# Changing a minibinder at its interface with Tse2

The target was the Tse2 ADP-ribosyltransferase toxin domain-containing protein from Sordariomycetes.

Target sequence: MTLVSVFRSFPKQLFRVNNGRYVTLRVHRPNRVAYDIVAQNGQVEPKALDLQTYVAPNGASMRPNSPYQQLLVSSSFRGPEVIIYAIAQGTQLPGDLLLVHERSDHYSLQPGAPMSIDDLNRKITDFMWTTARAYTRKQWLEEFPKATEESNFQGHSSRGKKNWNDAPHETT

Starting minibinder: MDILEYIINNYPYEYMDDPLFIAYQALSKYLKEDGSDDKFAKRQLRKVLAYIRALNGDEDTTVEEILSL

In silico complex, binder last:
Amino acid sequence: MTLVSVFRSFPKQLFRVNNGRYVTLRVHRPNRVAYDIVAQNGQVEPKALDLQTYVAPNGASMRPNSPYQQLLVSSSFRGPEVIIYAIAQGTQLPGDLLLVHERSDHYSLQPGAPMSIDDLNRKITDFMWTTARAYTRKQWLEEFPKATEESNFQGHSSRGKKNWNDAPHETT
Amino acid sequence: MDILEYIINNYPYEYMDDPLFIAYQALSKYLKEDGSDDKFAKRQLRKVLAYIRALNGDEDTTVEEILSL
């Protein structure tokens, strides 16, 4: 069961670990470990606007400075072109992007309207380039040497039914 | 039983982060405290970390490739 919250501004400081400068989301393919979004004929949908049918994943992952984020920066991303984008609490999203809190410490930047995957990648990249502070792995670990938030890995099961919140909640 | 294979078979894709991180923490603690020579546990940790990396950044890895590590 997953409670999903949709935000139009950042409720807290969040980070994205990115391979290179451009956000290029992984479209689902058979037999691959991971994907970021399902596209149909190159089109992606604002799935978080219909909570009865919402299925993750549907966008670009972001997390606060949690223990999981620490593991990602320190161990999981190793390339020389890794960038950590930091977006401050209170940052407004453009009207065609949403921020979704799906579970635990996991947030996701998602399409707020139907668009192509290429458009989504461009819009998220432009958003990062205009609003985020960029860090190298070394710089990020120096400024953020310890987790400051919990990951909150609770409240799931392998057979659970989804419960939906009827109204988005904005926290201050 | 292979810890990663158990997680894959028992958790939906969108919830993988939780059991993977818990396994990472437990394996890391075990290997530091009591099991520093445990080759099976070291291989389990390697697989768990590889899957976490693939979930978050490695788009061309298959499940079969990781399970064979």
């Amino acid at each position: 069961m997953t409670l999903v919250s949709v935000f139009r501004s950042f409720p807290k400081q969040l980070f994205r670990v990115n391979n290179g400068r451009y956000v290029t989301l992984r479209v689902h393919r058979p037999n691959r470990v991971a994907y970021d979004i399902v596209a149909q004929n190159g089109q992606v949908e604002p799935k978080a606007l219909d909570l009865q049918t919402y299925v993750a994943p549907n966008g670009a992952s972001m997390r606060p400075n949690s223990p999981y984020q620490q593991l990602l920066v320190s161990s999981s991303f190793r390339g020389p072109e890794v960038i950590i984008y930091a977006i401050a609490q209170g940052t407004q999203l453009p009207g065609d992007l949403l921020l979704v809190h799906e579970r635990s410490d996991h947030y996701s930047l998602q399409p707020g309207a139907p668009m192509s995957i290429d458009d989504l990648n461009r819009k998220i990249t432009d958003f990062m380039w205009t609003t985020a502070r960029a860090y190298t792995r070394k710089q990020w670990l120096e400024e953020f040497p310890k987790a400051t938030e919990e990951s909150n890995f609770q409240g799931h099961s392998s057979r659970g039914k989804k419960n939906w919140n009827d109204a988005p909640h904005e926290t201050t | 039983m292979d810890i990663l294979e158990y997680i894959i078979n028992n958790y939906p894709y969108e919830y993988m982060d939780d059991p993977l991180f818990i396994a990472y923490q437990a394996l890391s603690k075990y290997l530091k405290e009591d099991g520093s020579d445990d080759k099976f546990a070291k291989r389990q940790l390697r697989k768990v970390l590889a899957y976490i990396r693939a979930l978050n950044g490695d788009e061309d890895t298959t499940v079969e490739e990781i399970l064979s590590l």

Every structure and every change in binding described here came from computation, and none was measured.

## Helix 2 and the loop after helix 3

The first trial made two changes to the binder, N10S and D18N. Asn10, in helix 1, had no lasting contact with the target, while Asp18, in helix 2, formed a salt bridge with target Arg103 and lay against target Phe153. The result was a predicted loss of affinity, so the starting design remained the parent sequence.

Asn18 still met target Phe153, but the salt bridge was gone and the binder had shifted. Asparagine has nearly the shape of aspartate without its charge, which made the missing charge a likely cause, although N10S could have contributed.

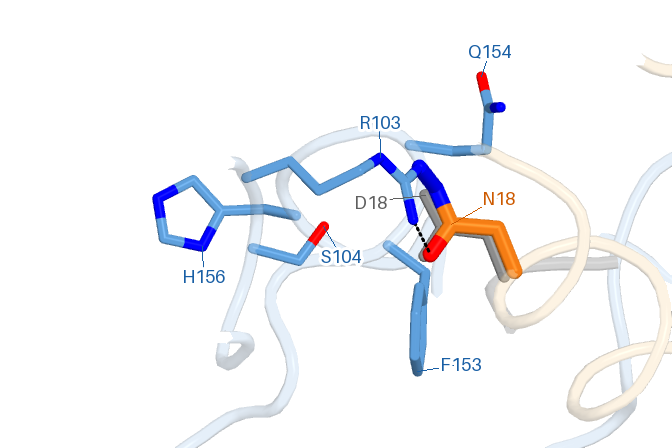
D18N beside target Arg103 and Phe153, with the old side chain in gray, the new one in orange and target residues in blue. In every panel, a dashed line is a polar contact in that particular model; some don't hold up in repeat predictions, and the text doesn't count them.

Trial 2 made a single change, D58G, in the loop after helix 3, where Asp58 had no regular partner on the target. This was expected to reduce affinity. Gly58 only grazed target Asn19, Arg26 and Phe77, and over in helix 2, binder Tyr15 and Asp18 both lost their hold on target Arg103. Glycine gives a backbone extra freedom, so a looser loop may have unsettled contacts some distance away.

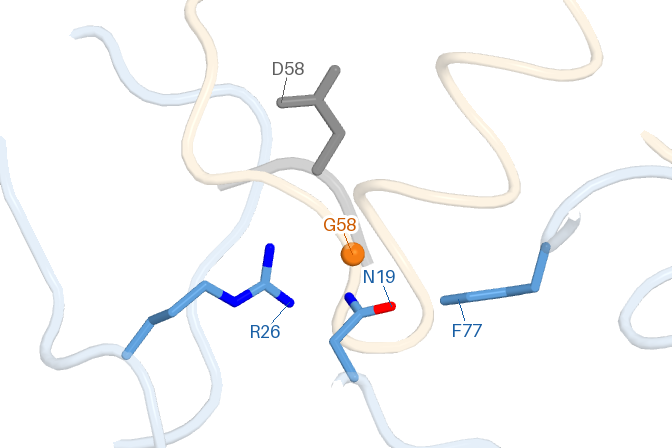
D58G with target Asn19, Arg26 and Phe77.

Next came E14L and F21Y, both in helix 2. Glu14 had rested on target Ala56, and Phe21 had sat among target Pro67, Tyr68, Leu71 and Phe153. Here the predicted loss was large.

Leu14 kept Ala56 and added packing and a backbone hydrogen bond with target Arg103, and Tyr21 kept the old ring's neighbours. Yet the binder moved, giving up packing on target Tyr35, Leu71 and Val33 through its Tyr13, Leu49 and Ala54. Perhaps the largely nonpolar pocket accommodated a hydroxyl poorly, but either change could have been responsible.

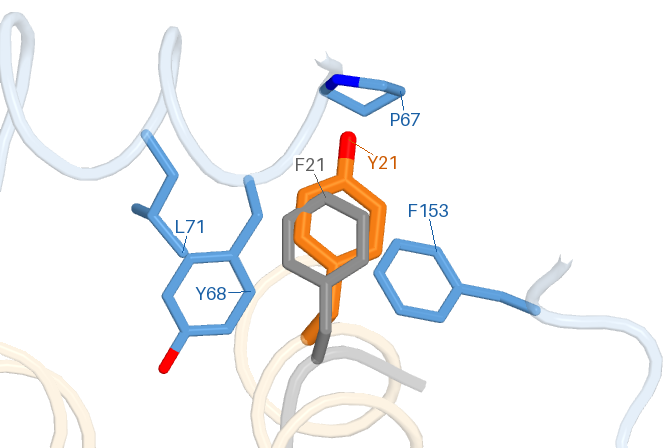
F21Y among target Pro67, Tyr68, Leu71 and Phe153.

## Helix 3 and the target's arginines

Trial 4 combined R53E with T62S. Arg53, in helix 3, had packed against target Ser76 and hydrogen-bonded to its backbone, close to the like charge of target Arg78. Thr62, in the loop, had touched target Arg32. The pair was expected to reduce affinity.

Glu53 stayed against Ser76 without the hydrogen bond, and Ser62 merely brushed target Val33. Reversing a charge can relieve repulsion, but a charged glutamate cannot donate a hydrogen bond as arginine does. That cost, or the lost threonine contact, may have outweighed any relief.

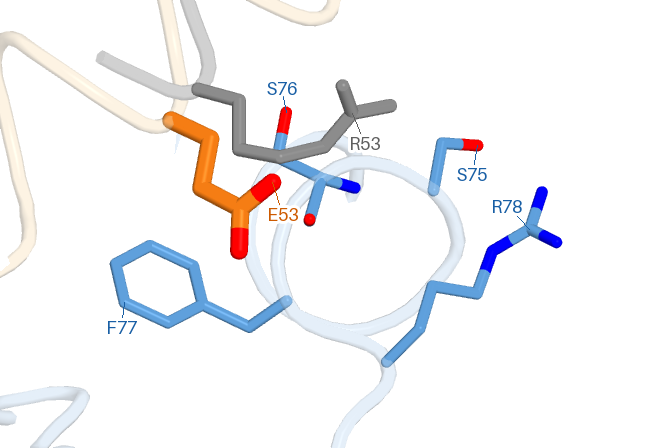
R53E near target Ser76, Phe77 and Arg78.

In trial 5, D18L replaced the aspartate paired with target Arg103, and Y51S replaced a helix 3 tyrosine that leaned on target Val33. A predicted loss followed. Leu18 retained only the contact with target Phe153, Ser51 found no stable partner, and the binder shifted. With a salt bridge and an aromatic contact removed together, either loss was a plausible cause.

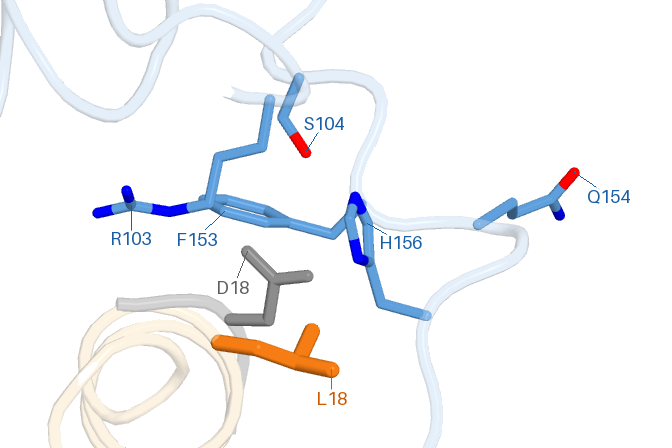
D18L with target Arg103, Ser104 and Phe153.

What about larger side chains? Trial 6 introduced D18F, again opposite target Arg103 and Phe153, along with L55W, at a helix 3 residue whose backbone had hydrogen-bonded to target Arg26. Together they were expected to reduce affinity.

Phe18 reached target Phe153 and Trp164, while Trp55 made only glancing contacts and lost the backbone bond. All three replacements for Asp18 had removed the salt bridge, and each time the hydrogen bond from binder Asp17 to target Tyr68 went too. This suggested that the negative charge mattered, although position 18 was never changed alone.

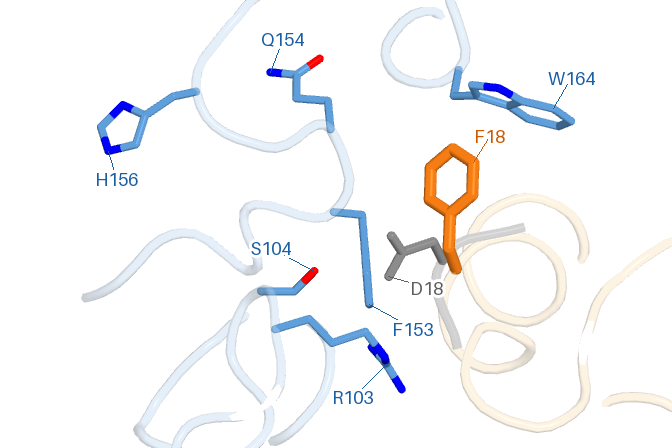
D18F with target Arg103, Phe153 and Trp164.

Trial 7 changed two acidic loop residues, through E59K and D60F. Glu59 had lightly touched target Arg26, and Asp60 had formed a salt bridge with target Arg29. The outcome was a predicted loss, leaving the starting design still the parent sequence. Neither new residue kept a contact with the target. An acidic loop probably suited this arginine-rich stretch better than one carrying lysine and phenylalanine.

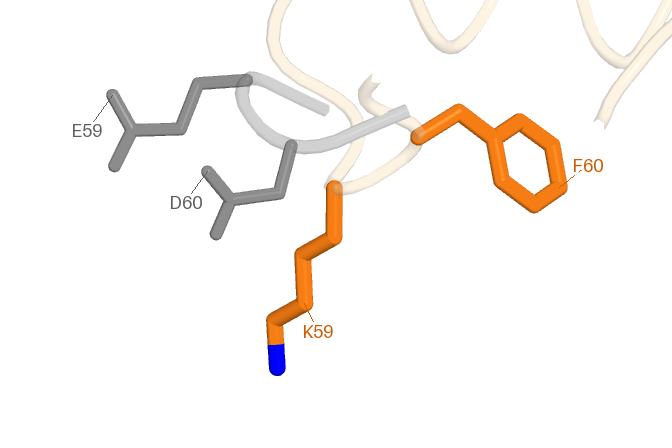
D60F and E59K, with the old binder laid onto the new pose and no target residue near enough to draw.

## The margins of the interface

Trial 8 made the changes P19L and Y30I, at two helix 2 positions that had no persistent contact with the target. This brought a predicted gain, and the variant became the parent sequence.

Neither Leu19 nor Ile30 engaged the target. Some packing elsewhere was even lost, and binder Asp18 came near the like charge of target Asp105, so the contacts did not explain the gain. Proline restricts the backbone and lacks an amide hydrogen, and replacing it may have helped the helix, but the trial did not separate the two changes.

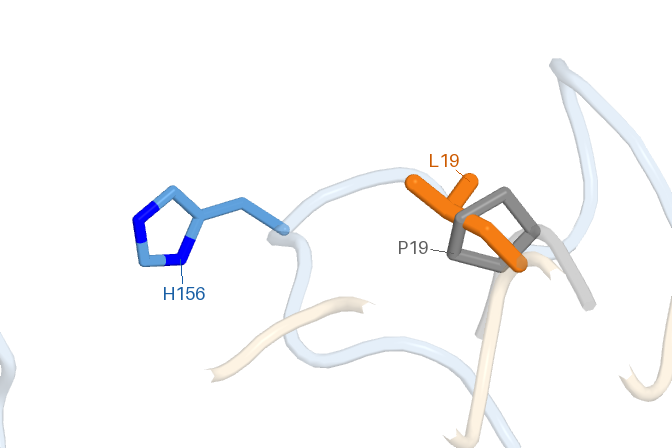
P19L with target His156.

Trial 9 tested T61I alone, at a loop threonine that now just skimmed target Arg32 and Val33. Predicted affinity was essentially unchanged, and the parent sequence was kept. Ile61 made only faint contact with Val33, so the more hydrophobic side chain apparently found little surface to bury.

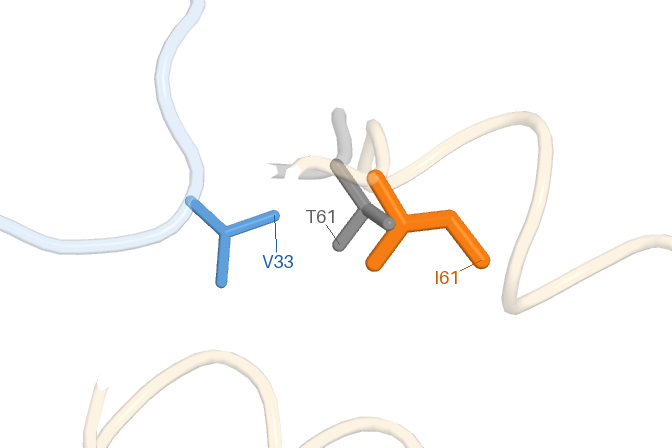
T61I next to target Val33.

In trial 10, Y15E was paired with D58G. Tyr15 had lain against target Arg103, and Asp58 now lightly touched target Asn19, Ser76 and Phe77. The combination was expected to reduce affinity.

Glu15 had no steady partner, and Gly58 grazed Asn19 and Phe77. The binder also moved, and its Tyr13 came away from target Ala34 and Tyr35. Since D58G had been unfavourable alone in the earlier parent sequence, this result could not be pinned on Glu15.

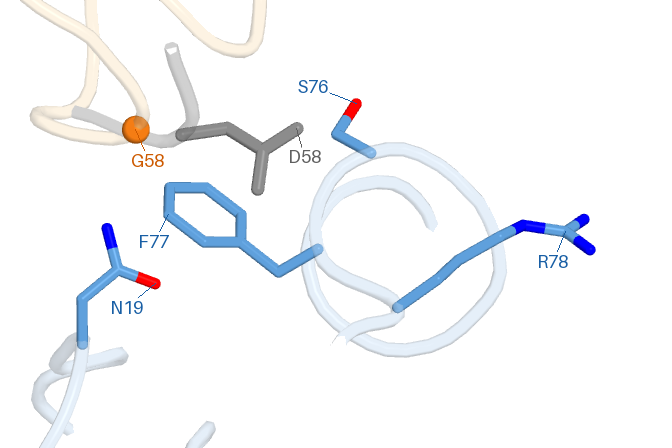
D58G with target Asn19, Ser76 and Phe77.

Trial 11 introduced two isoleucines, E14I and T62I. The old contacts were slight: Glu14 with target Thr2, Ala56 and Arg103, and Thr62 with target Asn31 and Val33. The predicted loss was large, and the binder could no longer be placed reliably on the target.

That left no new contacts to interpret. Both large losses had involved a hydrophobic replacement for Glu14, hinting that a polar or acidic residue was useful there, though each had come with a second change.

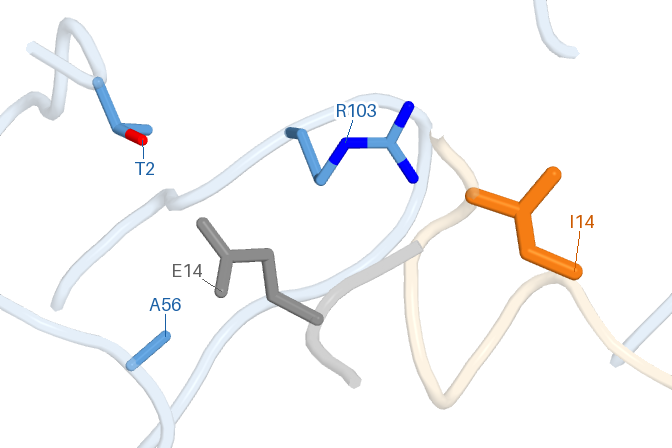
E14I, with the variant laid onto the earlier design's pose, near target Thr2, Ala56 and Arg103.

## Around target Phe77

Trial 12 brought together N56D and I66R. Asn56, at the end of helix 3, had hydrogen-bonded to target Tyr68 and nestled against target Leu72 and Phe77. Ile66, in helix 4, had rested on target Val33. These changes gave a predicted loss.

Asp56 preserved the asparagine's contacts and added packing on Tyr68, whereas Arg66 left Val33. Burying a charge among nonpolar side chains costs favourable interactions with water, which may have hurt here, as may the loss of the isoleucine's packing.

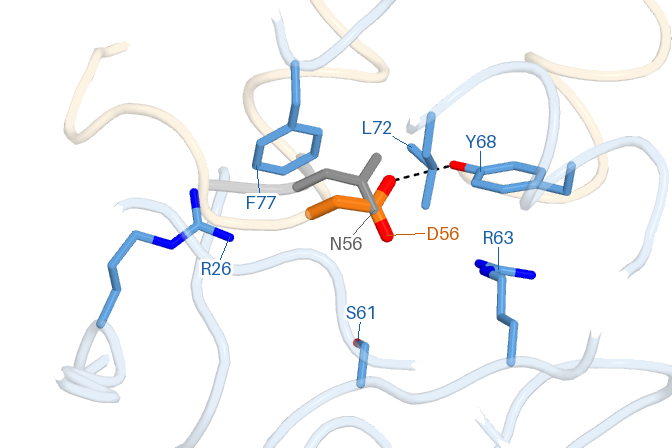
N56D among target Tyr68, Leu72 and Phe77.

One residue along, trial 13 made the single change G57A. The backbone of Gly57 had hydrogen-bonded to target Asn19. This change was expected to enhance affinity, and it joined P19L and Y30I in the parent sequence.

Ala57 kept the hydrogen bond and set its methyl group against target Phe77. The binder shifted, bringing its Phe21, Ile52 and Asp58 onto target Phe153, Leu71 and Arg26, respectively, while its Val63 left target Val33. Here the credit belonged to one change, which probably worked by adding nonpolar contact and steadying the loop.

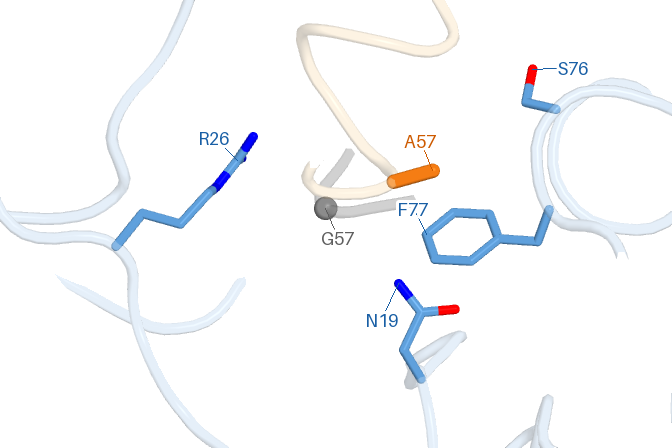
G57A with target Asn19, Arg26 and Phe77.

## Around target Arg103

Trial 14 returned to Y15E, this time with R46K. Tyr15 had still been lying against target Arg103, while Arg46, in helix 3, had no regular target contact. A predicted gain resulted, and both changes entered the parent sequence.

Glu15 only brushed Arg103, without a salt bridge, and Lys46 stayed clear of the target, so the contacts offered little explanation. Longer-range attraction to the arginine was possible. But Y15E had also been part of a predicted loss in trial 10, so the accompanying change or the surrounding sequence evidently mattered.

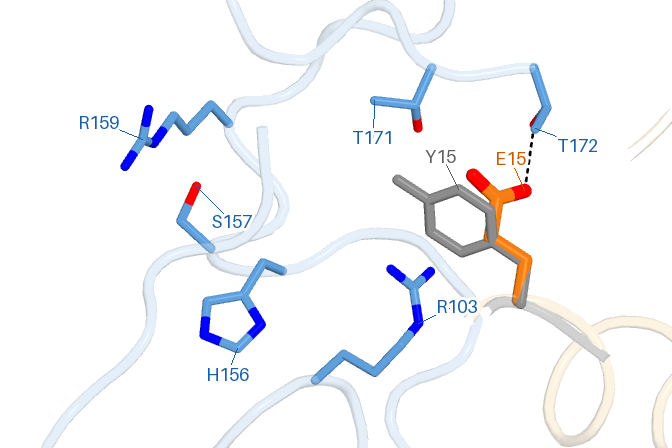
Y15E with target Arg103, His156 and Arg159.

Trial 15 restored two starting residues through E15Y and L19P. Glu15 had been in slight contact with target Arg103, and Leu19 had no steady partner. The reversal was expected to reduce affinity and was not kept.

Tyr15 packed on Arg103 again and Pro19 met target Trp164, but binder Asp17 lost its hydrogen bond to target Tyr68, and binder Ile52 lost its packing on that same ring. Those central contacts may have been worth more than the new ones. The result supported keeping Glu15 and Leu19 together, without showing which mattered more.

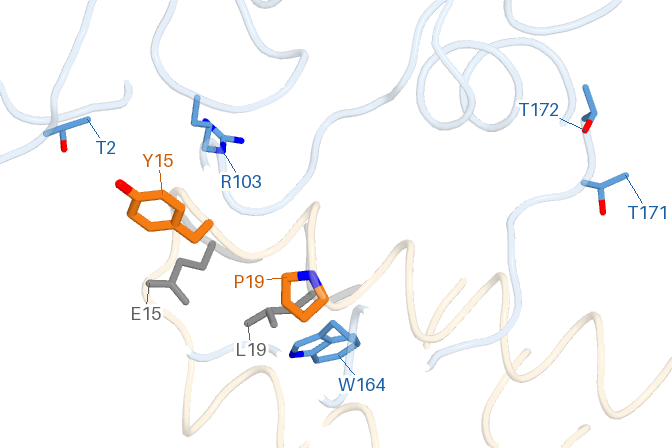
E15Y and L19P with target Arg103 and Trp164.

## The interface as a whole

The best design came from trial 14. It carried Y15E, P19L, Y30I, R46K and G57A, and showed a large predicted gain over the start, with a confidently modelled interface.

Final minibinder: MDILEYIINNYPYEEMDDLLFIAYQALSKILKEDGSDDKFAKRQLKKVLAYIRALNADEDTTVEEILSL

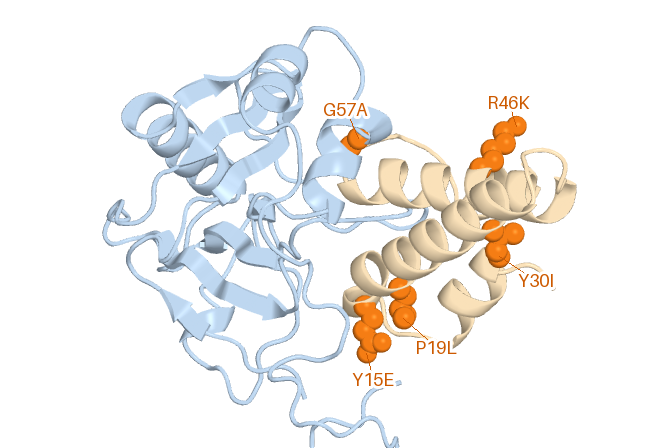
The final complex, with the target in pale blue, the binder in pale orange and side chains that differ from the start as orange spheres.

So what did this target want from a binder? In helix 2, the predictions favoured acidic residues at 17 and 18, paired with target Arg63 and Arg103. Aromatic residues supplied packing, with Tyr13 on target Ala34, Tyr35 and Pro57, and Phe21 in the pocket around target Tyr68 and Leu71. In helix 3, nonpolar Leu49 and Ile52 covered target Leu71, Tyr51 met target Val33, and the backbone at 54 and 55 bonded to target Arg26. Several of these positions were never varied, so their roles rested on the modelled contacts alone.

The clearest preference was for alanine over glycine at binder position 57, against target Phe77. Paired changes gave more tentative support to neutral Asn56, to Arg53, and to Glu15 with Leu19. The predictions disfavoured glycine at 58, as well as combinations that removed the charge at 18, put a hydrophobic residue at 14, added a hydroxyl at 21, or stripped the acids from 59 and 60.